# Nanobody edits against an Acinetobacter Imm33-like domain-containing protein

Target, the Imm33-like domain-containing protein: MVAVALDSLGKIPITGIRNILEEGENISWFFYCGEFSEDDDFFKPMHISHLENYLPEVIPYLALEEGFRFVIDKQGYEDVWKEE

Starting nanobody, numbered sequentially along the chain: EVQLVESGGGLVQPGGSLRLSCAASGFTVSSYAMGWFRQAPGQEREFVAAISAITGTTDYSDSAEGRFTISRDNAKNTVYLQMNSLKPEDTGVYFCARIRGIRNRNEVDVWGQGTQVTVSS

The two are predicted to dock like this:
């Protein structure tokens, strides 16, 4: 399972966050487009098998370890880092 | 424990070629953007080439475009800079670097020790 801000799809840039899973958590990856929102329903759960249908651009980045974040666009911009 | 160690520098005639290597330890090179910078005596370090995390998209300075190629070997955890058609103005110390991104607002968080390249007849 991953979390996707479904209502943000189509906006740029695309942001991915791979949180470090703590005990009792089962979603590590969070993806949103455009601006982040703190609304409780901003992120929706999605089965990872469907992710490519909605955000094909993020699929290569699933190889990143826990703690990593990225921001990309469709024009070649890329920023990848590990939160420490 | 995070380290970058460059090698492959040396003396070469104009028009010659060199291949620089950057062996990384303490992290996986494909998870970060990596770059090469150079510094001539009395000058600031200048960007030469970068390779993006994961996808391996490359970017080059105007002076390197068409002559230099950045690449990486994930199995060896190593980044390379193939330098062809070398000119005297390419002389300097070449540094490998770990960076956040290949195009905009890059921040270098790890530098290597540098390897000397001298292009002279």
């Amino acid at each position: 399972m991953v979390a996707v801000a479904l209502d943000s799809l189509g906006k740029i840039p695309i942001t991915g966050i791979r949180n470090i899973l703590e005990e009792g958590e089962n979603i590590s990856w969070f993806f949103y487009c455009g601006e982040f929102s703190e609304d409780d329903d901003f992120f929706k759960p999605m089965h990872i098998s469907h992710l490519e249908n909605y955000l094909p651009e993020v699929i290569p980045y699933l190889a990143l370890e826990e703690g990593f974040r990225f921001v990309i666009d469709k024009q070649g911009y890329e920023d990848v880092w590990k939160e420490e | 424990e995070v380290q970058l160690v460059e090698s492959g520098g040396g003396l070469v005639q104009p028009g010659g070629s060199l291949r620089l290597s950057c062996a990384a330890s303490g992290f996986t090179v494909s998870s970060y953007a990596m770059g090469w910078f150079r510094q001539a005596p009395g000058q600031e370090r200048e960007f030469v080439a970068a390779i993006s995390a994961i996808t391996g998209t490359t970017d080059y300075s105007d002076s390197a475009e068409g002559r230099f190629t950045i690449s990486r070997d994930n199995a060896k955890n190593t980044v390379y800079l193939q330098m062809n058609s070398l000119k005297p103005e390419d002389t300097g110390v070449y540094f490998c670097a770990r960076i956040r991104g290949i195009r905009n607002r890059n921040e270098v968080d790890v530098w290597g020790q540098g390897t000397q390249v001298t292009v002279s007849s």

All structures and binding changes here come from a computer model's assessment of predicted interfaces, with nothing measured.

## The CDR loops at target P60–F68 and E78–W81

The first variant combines T28L in CDR1 with R100Y in CDR3. T28 grazes target E65, while R100 forms a salt bridge with target D79, pairs backbones with V80 and rests against W81. The variant comes out behind the starting design in the prediction, with no reliable pose. Losing the salt bridge may contribute, but the two edits cannot be separated. The starting design remains the reference.

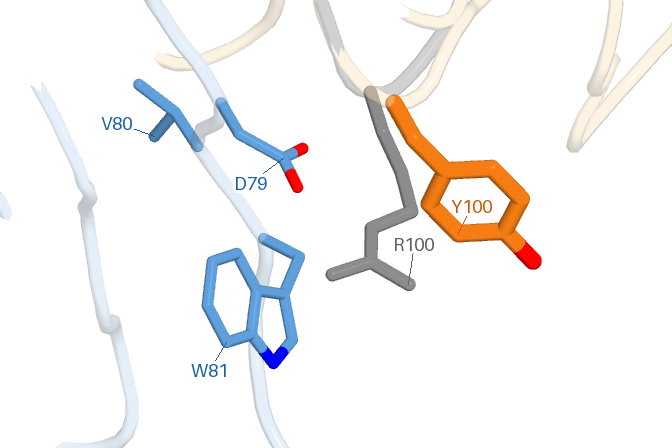
R100Y overlaid on the earlier pose near target D79, V80 and W81, with the old side chain gray, the new one orange and target residues blue. The close-ups each come from a single predicted structure, whose polar contacts are dashed; the text goes by what most predictions agree on, which may be fewer bonds.

I54W enlarges a CDR2 residue that sits against target P60 and L64. The edit is predicted to diminish binding, and the nanobody's placement becomes uncertain. The indole may be too bulky for this nonpolar patch.

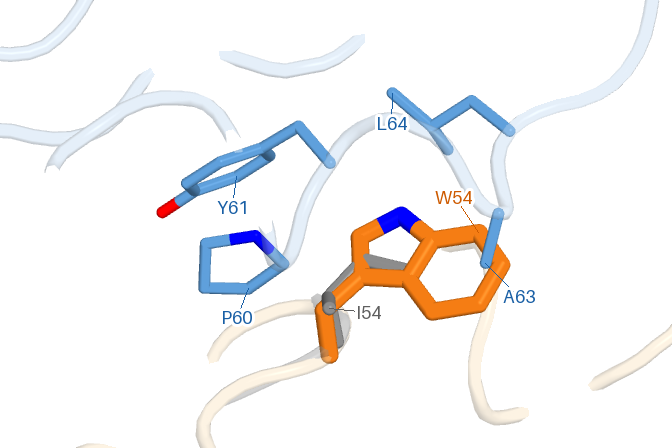
I54W overlaid on the earlier pose beside target P60, Y61, A63 and L64.

In CDR1, Y32G removes the ring that lies against target F68. The prediction puts this variant behind the reference. No dependable pose emerges, plausibly because glycine gives up the aromatic contact and loosens the loop.

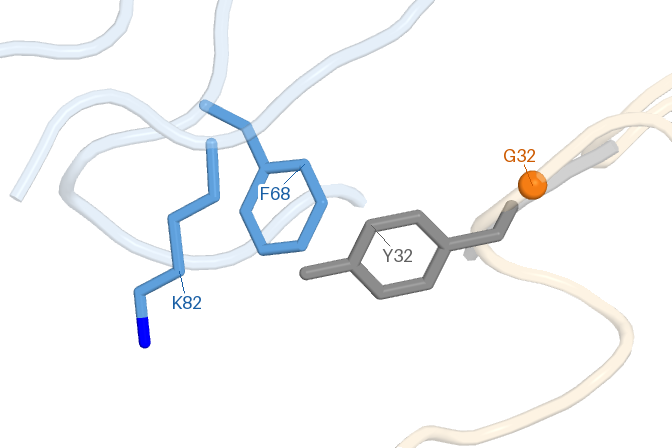
Y32G with target F68 and K82.

Next door, S31N lengthens a side chain that also meets target F68. It comes out ahead in the prediction and becomes the reference. N31 now spans target L64, E65 and F68 and hydrogen-bonds to E65, so the amide's extra reach probably helps. Elsewhere, binder T28 gains a hydrogen bond to target E65, binder I54 reaches target A63, and binder R103 meets target G76.

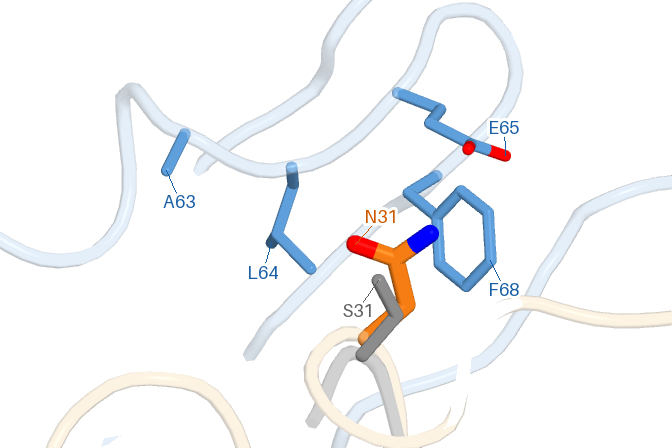
S31N with target A63, L64, E65 and F68.

Y32R and R100G together replace the ring on target F68 and the arginine that engages target D79, V80 and W81. Predicted binding diminishes sharply, leaving no trustworthy pose. Disturbing two contact patches at once is a likely cause.

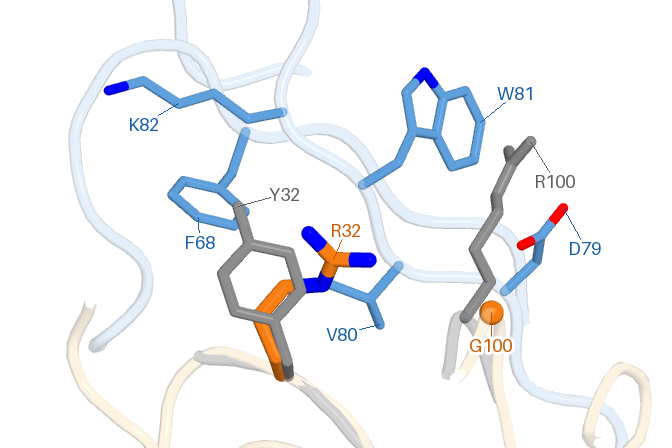
R100G and Y32R overlaid on the earlier pose near target F68, D79 and W81.

Within CDR3, G101S alters a glycine that only brushes target E78, and N106G a residue with no lasting target contact. The pair falls behind in the prediction. The variant cannot be placed reliably, and the sparse original contacts do not explain the loss.

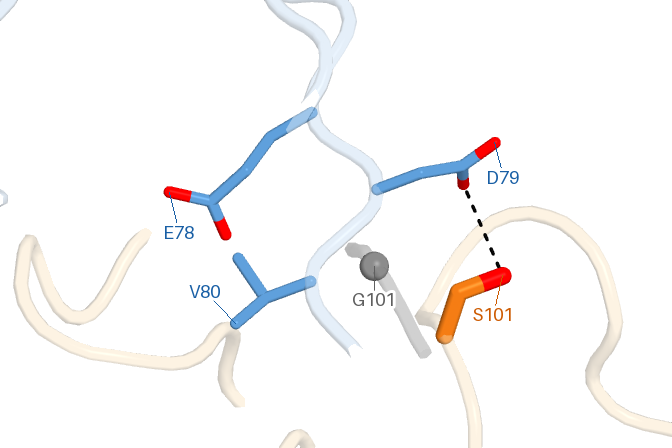
G101S with target E78, D79 and V80.

Y32F, I54V and G101E span all three loops. Y32 contacts target F68, I54 covers target P60, Y61, A63 and L64, and G101 skims target E78. This combination is predicted to diminish binding and yields no clear pose. Valine may cover too little, or glutamate may be repelled by target E78 and D79, though neither effect is isolated.

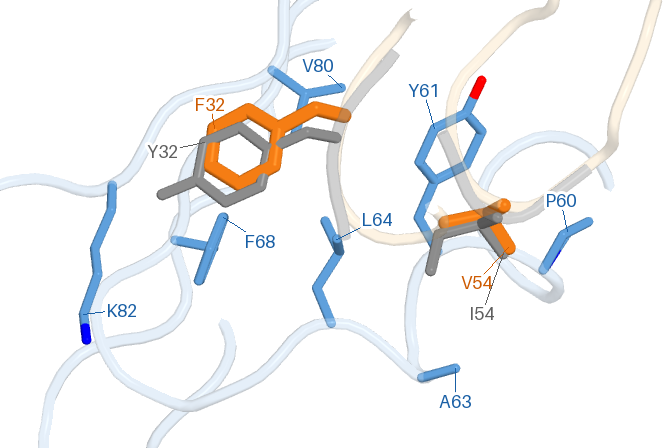
I54V and Y32F with target P60, Y61, L64 and F68.

The next variant carries N31I, S52G and R100N. N31 lies against target L64, E65 and F68 and bonds to E65, S52 in CDR2 hardly meets target E78, and R100 holds target D79, V80 and W81. The trio comes out ahead in the prediction, and all three edits enter the reference.

The pose shifts. I31 keeps the same neighbors without the hydrogen bond, and G52 still only grazes target E78. N100 gives up the salt bridge but stays on target W81 and bonds to the backbone of target K82, while binder G101 takes over the backbone pairing with target V80. Binder T55 moves from target P60 to E78, binder T28 loses its bond to target E65, and binder I54 leaves target A63. The gain may reflect a better fit along the target strand, but no single edit can claim it.

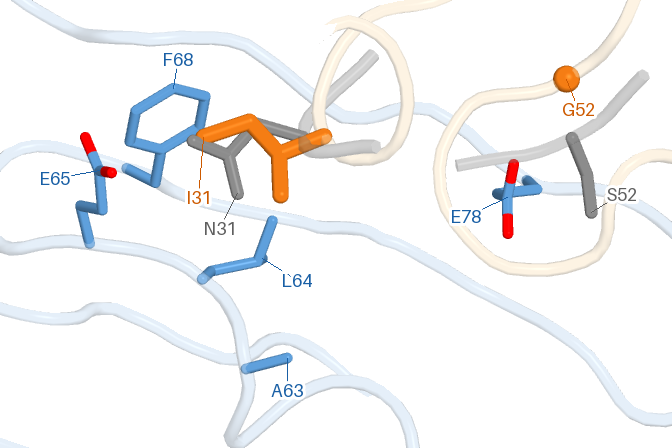
N31I and S52G with target L64, E65, F68 and E78.

## Side chains around target F68 and W81

Y32I swaps the ring on target F68 for a branched chain, while R103Y changes a CDR3 residue now resting on target W81. The variant trails the reference in the prediction. Y103 lies along target Y77, E78 and D79 with a backbone bond to D79, and binder I54 and N104 add hydrogen bonds to that strand. However, I32 scarcely reaches target F68, and contacts vanish between binder I31, I54 and I102 and target E65, L64 and Y77, respectively. The added bonds apparently do not repay the lost packing.

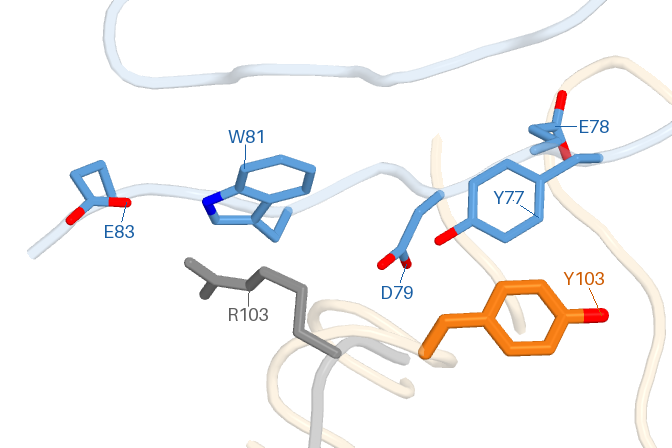
R103Y with target Y77, E78, D79 and W81.

Y32I alone removes the same ring from target F68. It lands far behind in the prediction, without a credible pose. A hydrophobic side chain thus seems insufficient here, and the flat ring probably matters. The milder loss in the previous variant suggests that R103Y partly compensates for Y32I.

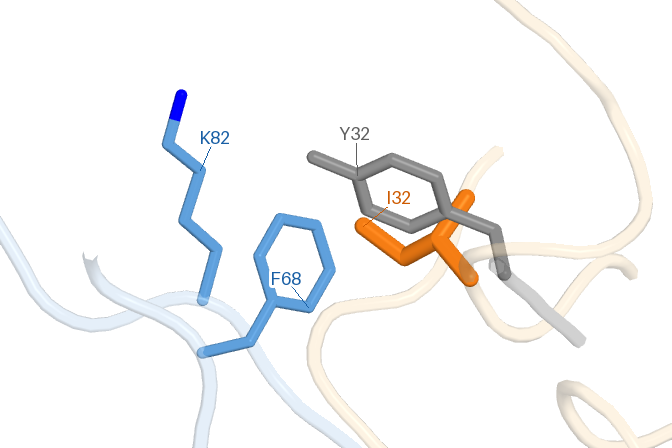
Y32I with target F68 and K82.

I31F adds bulk against target L64, E65 and F68, and I54G strips the side chain from target P60, Y61 and L64. Together they are predicted to diminish binding greatly. With no settled pose, an uncovered hydrophobic patch and crowding at position 31 both remain possible causes.

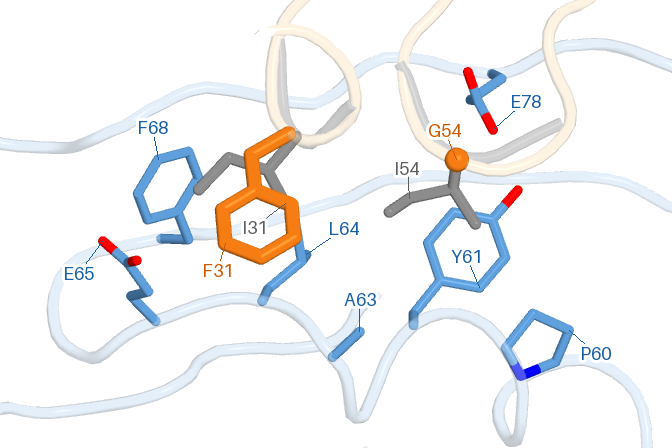
I31F and I54G overlaid on the earlier pose near target P60, Y61, L64, E65 and F68.

## The target's E78–K82 strand and its neighbors

T55S trims a methyl group from a CDR2 residue that presses on target E78 and bonds to it through both backbone and side chain. The edit is predicted to boost binding and joins the reference. S55 keeps both hydrogen bonds, and binder I54 gains a backbone bond to target E78. The smaller residue probably lets the loop settle around the glutamate.

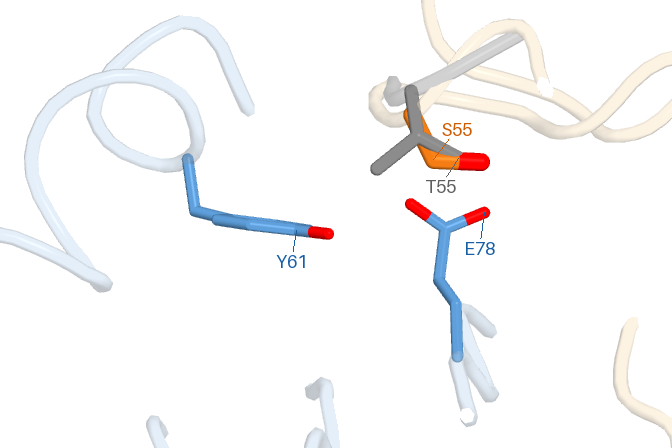
T55S with target Y61 and E78.

N100R restores the original arginine where asparagine touches target W81 and bonds to the K82 backbone. The prediction places it far behind, with no reliable pose. Arginine makes a salt bridge in the starting design, so its cost here suggests that the best residue depends on the surrounding edits and the shifted pose.

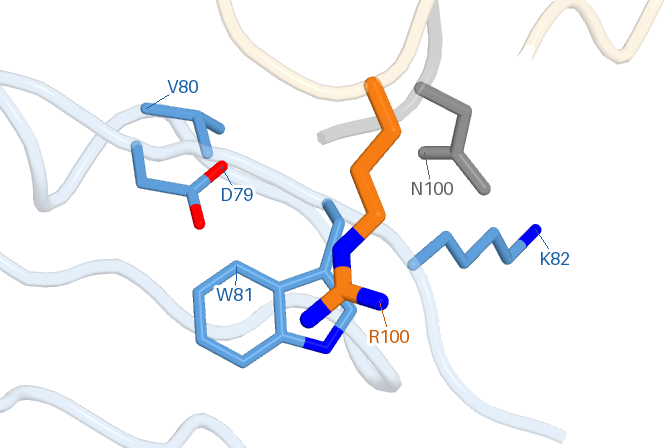
N100R with target D79, V80, W81 and K82.

I31W, Y32M and I102R arrive together. I31 meets target L64, E65 and F68, Y32 shares target F68, and I102 in CDR3 lies against target D79 with a backbone bond. Predicted binding drops steeply and the pose is unresolved. Losing the ring at position 32 fits the earlier losses, though either other edit could contribute.

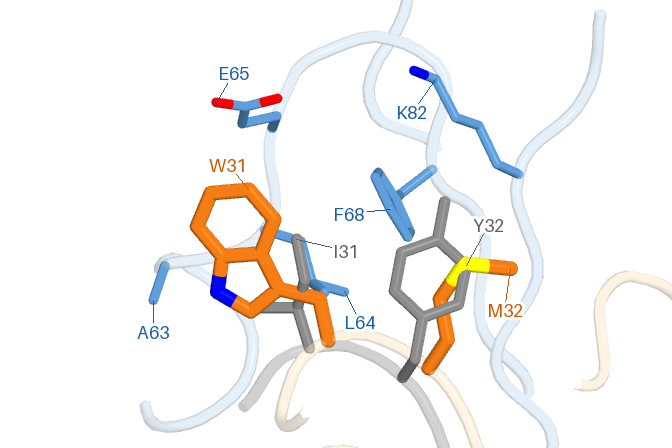
I31W and Y32M with target L64, E65 and F68.

A53E changes a CDR2 alanine that touches target V80 and makes a backbone bond to target E78, while I102M changes the residue on target D79. The pair comes out far behind in the prediction. No firm pose is available, but a larger, negative side chain beside target E78 and V80 is a plausible, unisolated cause.

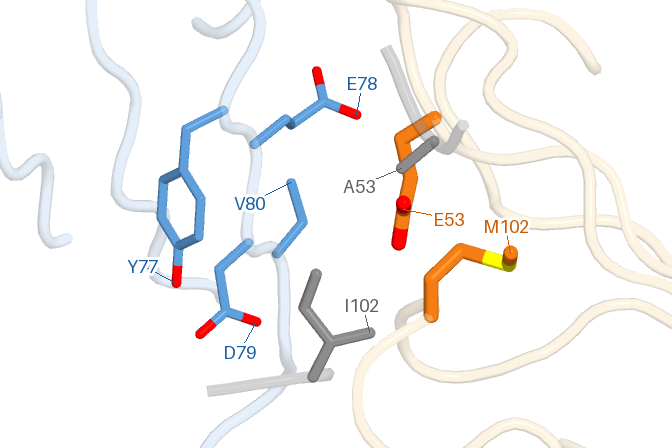
A53E and I102M with target Y77, E78, D79 and V80.

G101P replaces the glycine whose backbone pairs with target V80. This edit is predicted to diminish binding severely, and the model finds no convincing placement. Proline lacks an amide hydrogen and restricts backbone shape, either of which could break the pairing.

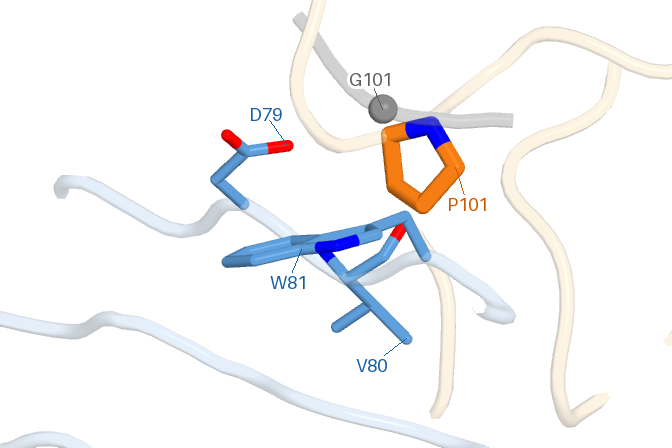
G101P overlaid on the earlier pose beside target D79, V80 and W81.

S55K puts a positive charge in place of the serine that bonds twice to target E78. The variant ends up behind in the prediction. K55 lies against the glutamate and keeps its backbone bond but forms no salt bridge, and binder A53 and I54 lose their bonds to it. A compact hydrogen-bond network seems to suit this site better than an opposite charge.

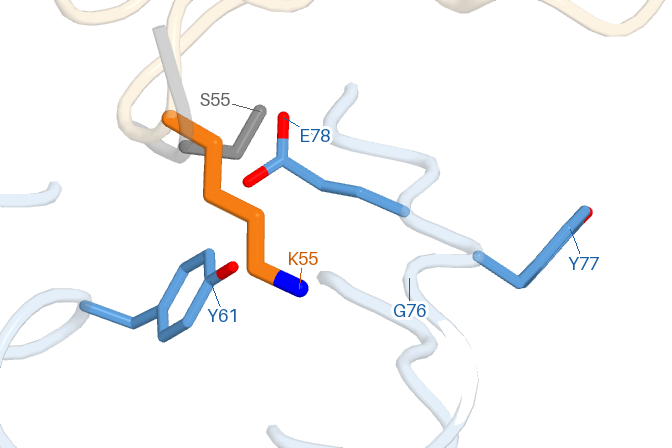
S55K with target Y61, G76, Y77 and E78.

N100R with G101S alters both the asparagine at target W81 and K82 and the glycine paired with target V80. In the prediction, they fall far behind the reference. R100 stays on target W81 and forms a salt bridge with target E83, and S101 bonds to target D79. Yet the bonds to the target's V80 and K82 backbone disappear, binder I102 lets go of target D79, and binder I54 loses its bond to target E78. The new side-chain contacts appear to be poor substitutes for these backbone bonds.

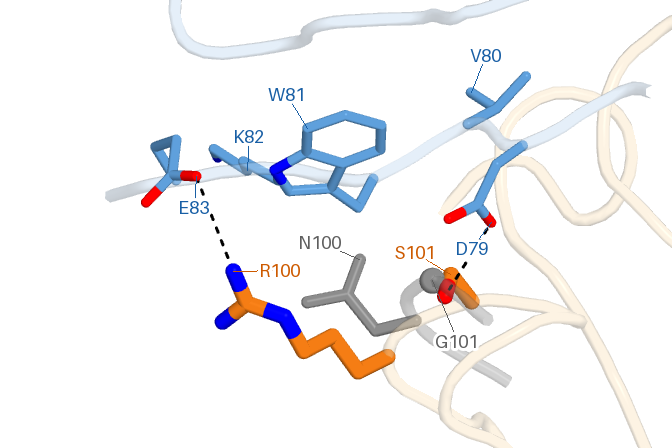
N100R and G101S with target D79, V80, W81, K82 and E83.

I31N returns asparagine to the site on target L64, E65 and F68, alongside N104R at a CDR3 position without steady contact. The pair is predicted to boost binding and becomes the reference. N31 keeps all three neighbors and bonds to the backbone of target E65, while binder T28 regains its own bond to that residue. R104 only grazes target W81. The contacts point toward N31, although arginine's charge could also help near this acidic surface.

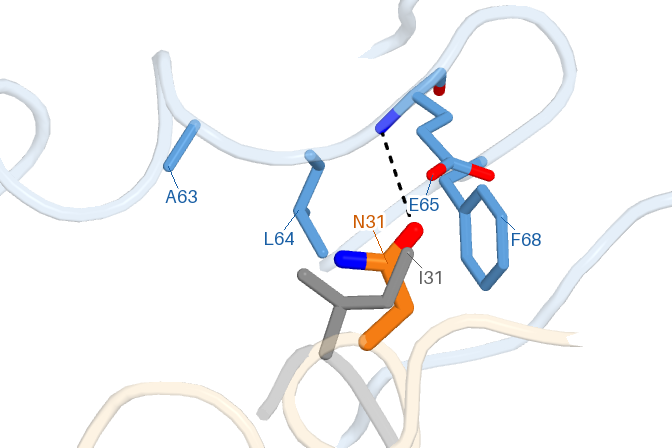
I31N with target A63, L64, E65 and F68.

## The whole interface

This reference is the best design overall and comes out far ahead of the start in the prediction, with a confidently modelled interface. It carries S31N, S52G, T55S, R100N and N104R.

Final sequence: EVQLVESGGGLVQPGGSLRLSCAASGFTVSNYAMGWFRQAPGQEREFVAAIGAISGTTDYSDSAEGRFTISRDNAKNTVYLQMNSLKPEDTGVYFCARINGIRRRNEVDVWGQGTQVTVSS

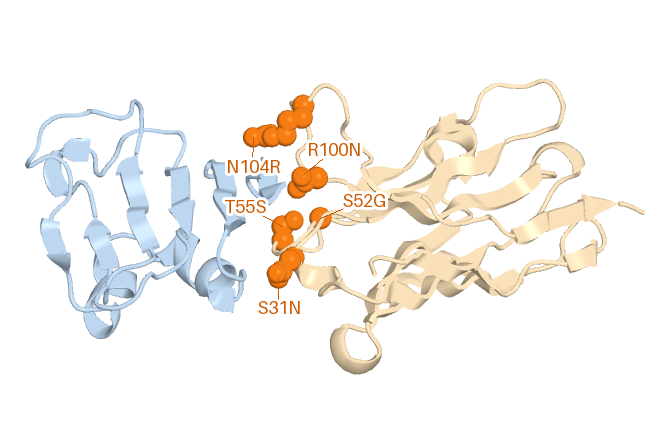
The final complex, with the target pale blue, the binder pale orange and side chains that differ from the start as orange spheres.

The predictions favor a binder that covers the target's nonpolar patches with well-fitted side chains. That means tyrosine at binder position 32 against target F68, and isoleucine at 54 against target P60, Y61 and L64. Asparagine at 31 adds packing and, together with binder T28, hydrogen bonds to target E65.

Along the target's E78–K82 strand, they favor compact residues and backbone hydrogen bonds. Binder A53, I54 and S55 surround target E78, binder I102 holds target Y77 and D79, binder G101 pairs with target V80, and binder N100 meets target W81 and K82.

The predictions argue against removing the ring at 32, or placing tryptophan at 54, lysine at 55 or proline at 101. They also disfavor arginine at 100 once the pose has shifted. Although the target offers several acidic side chains, a positive charge that disrupts the backbone network is expected to cost more than it gains.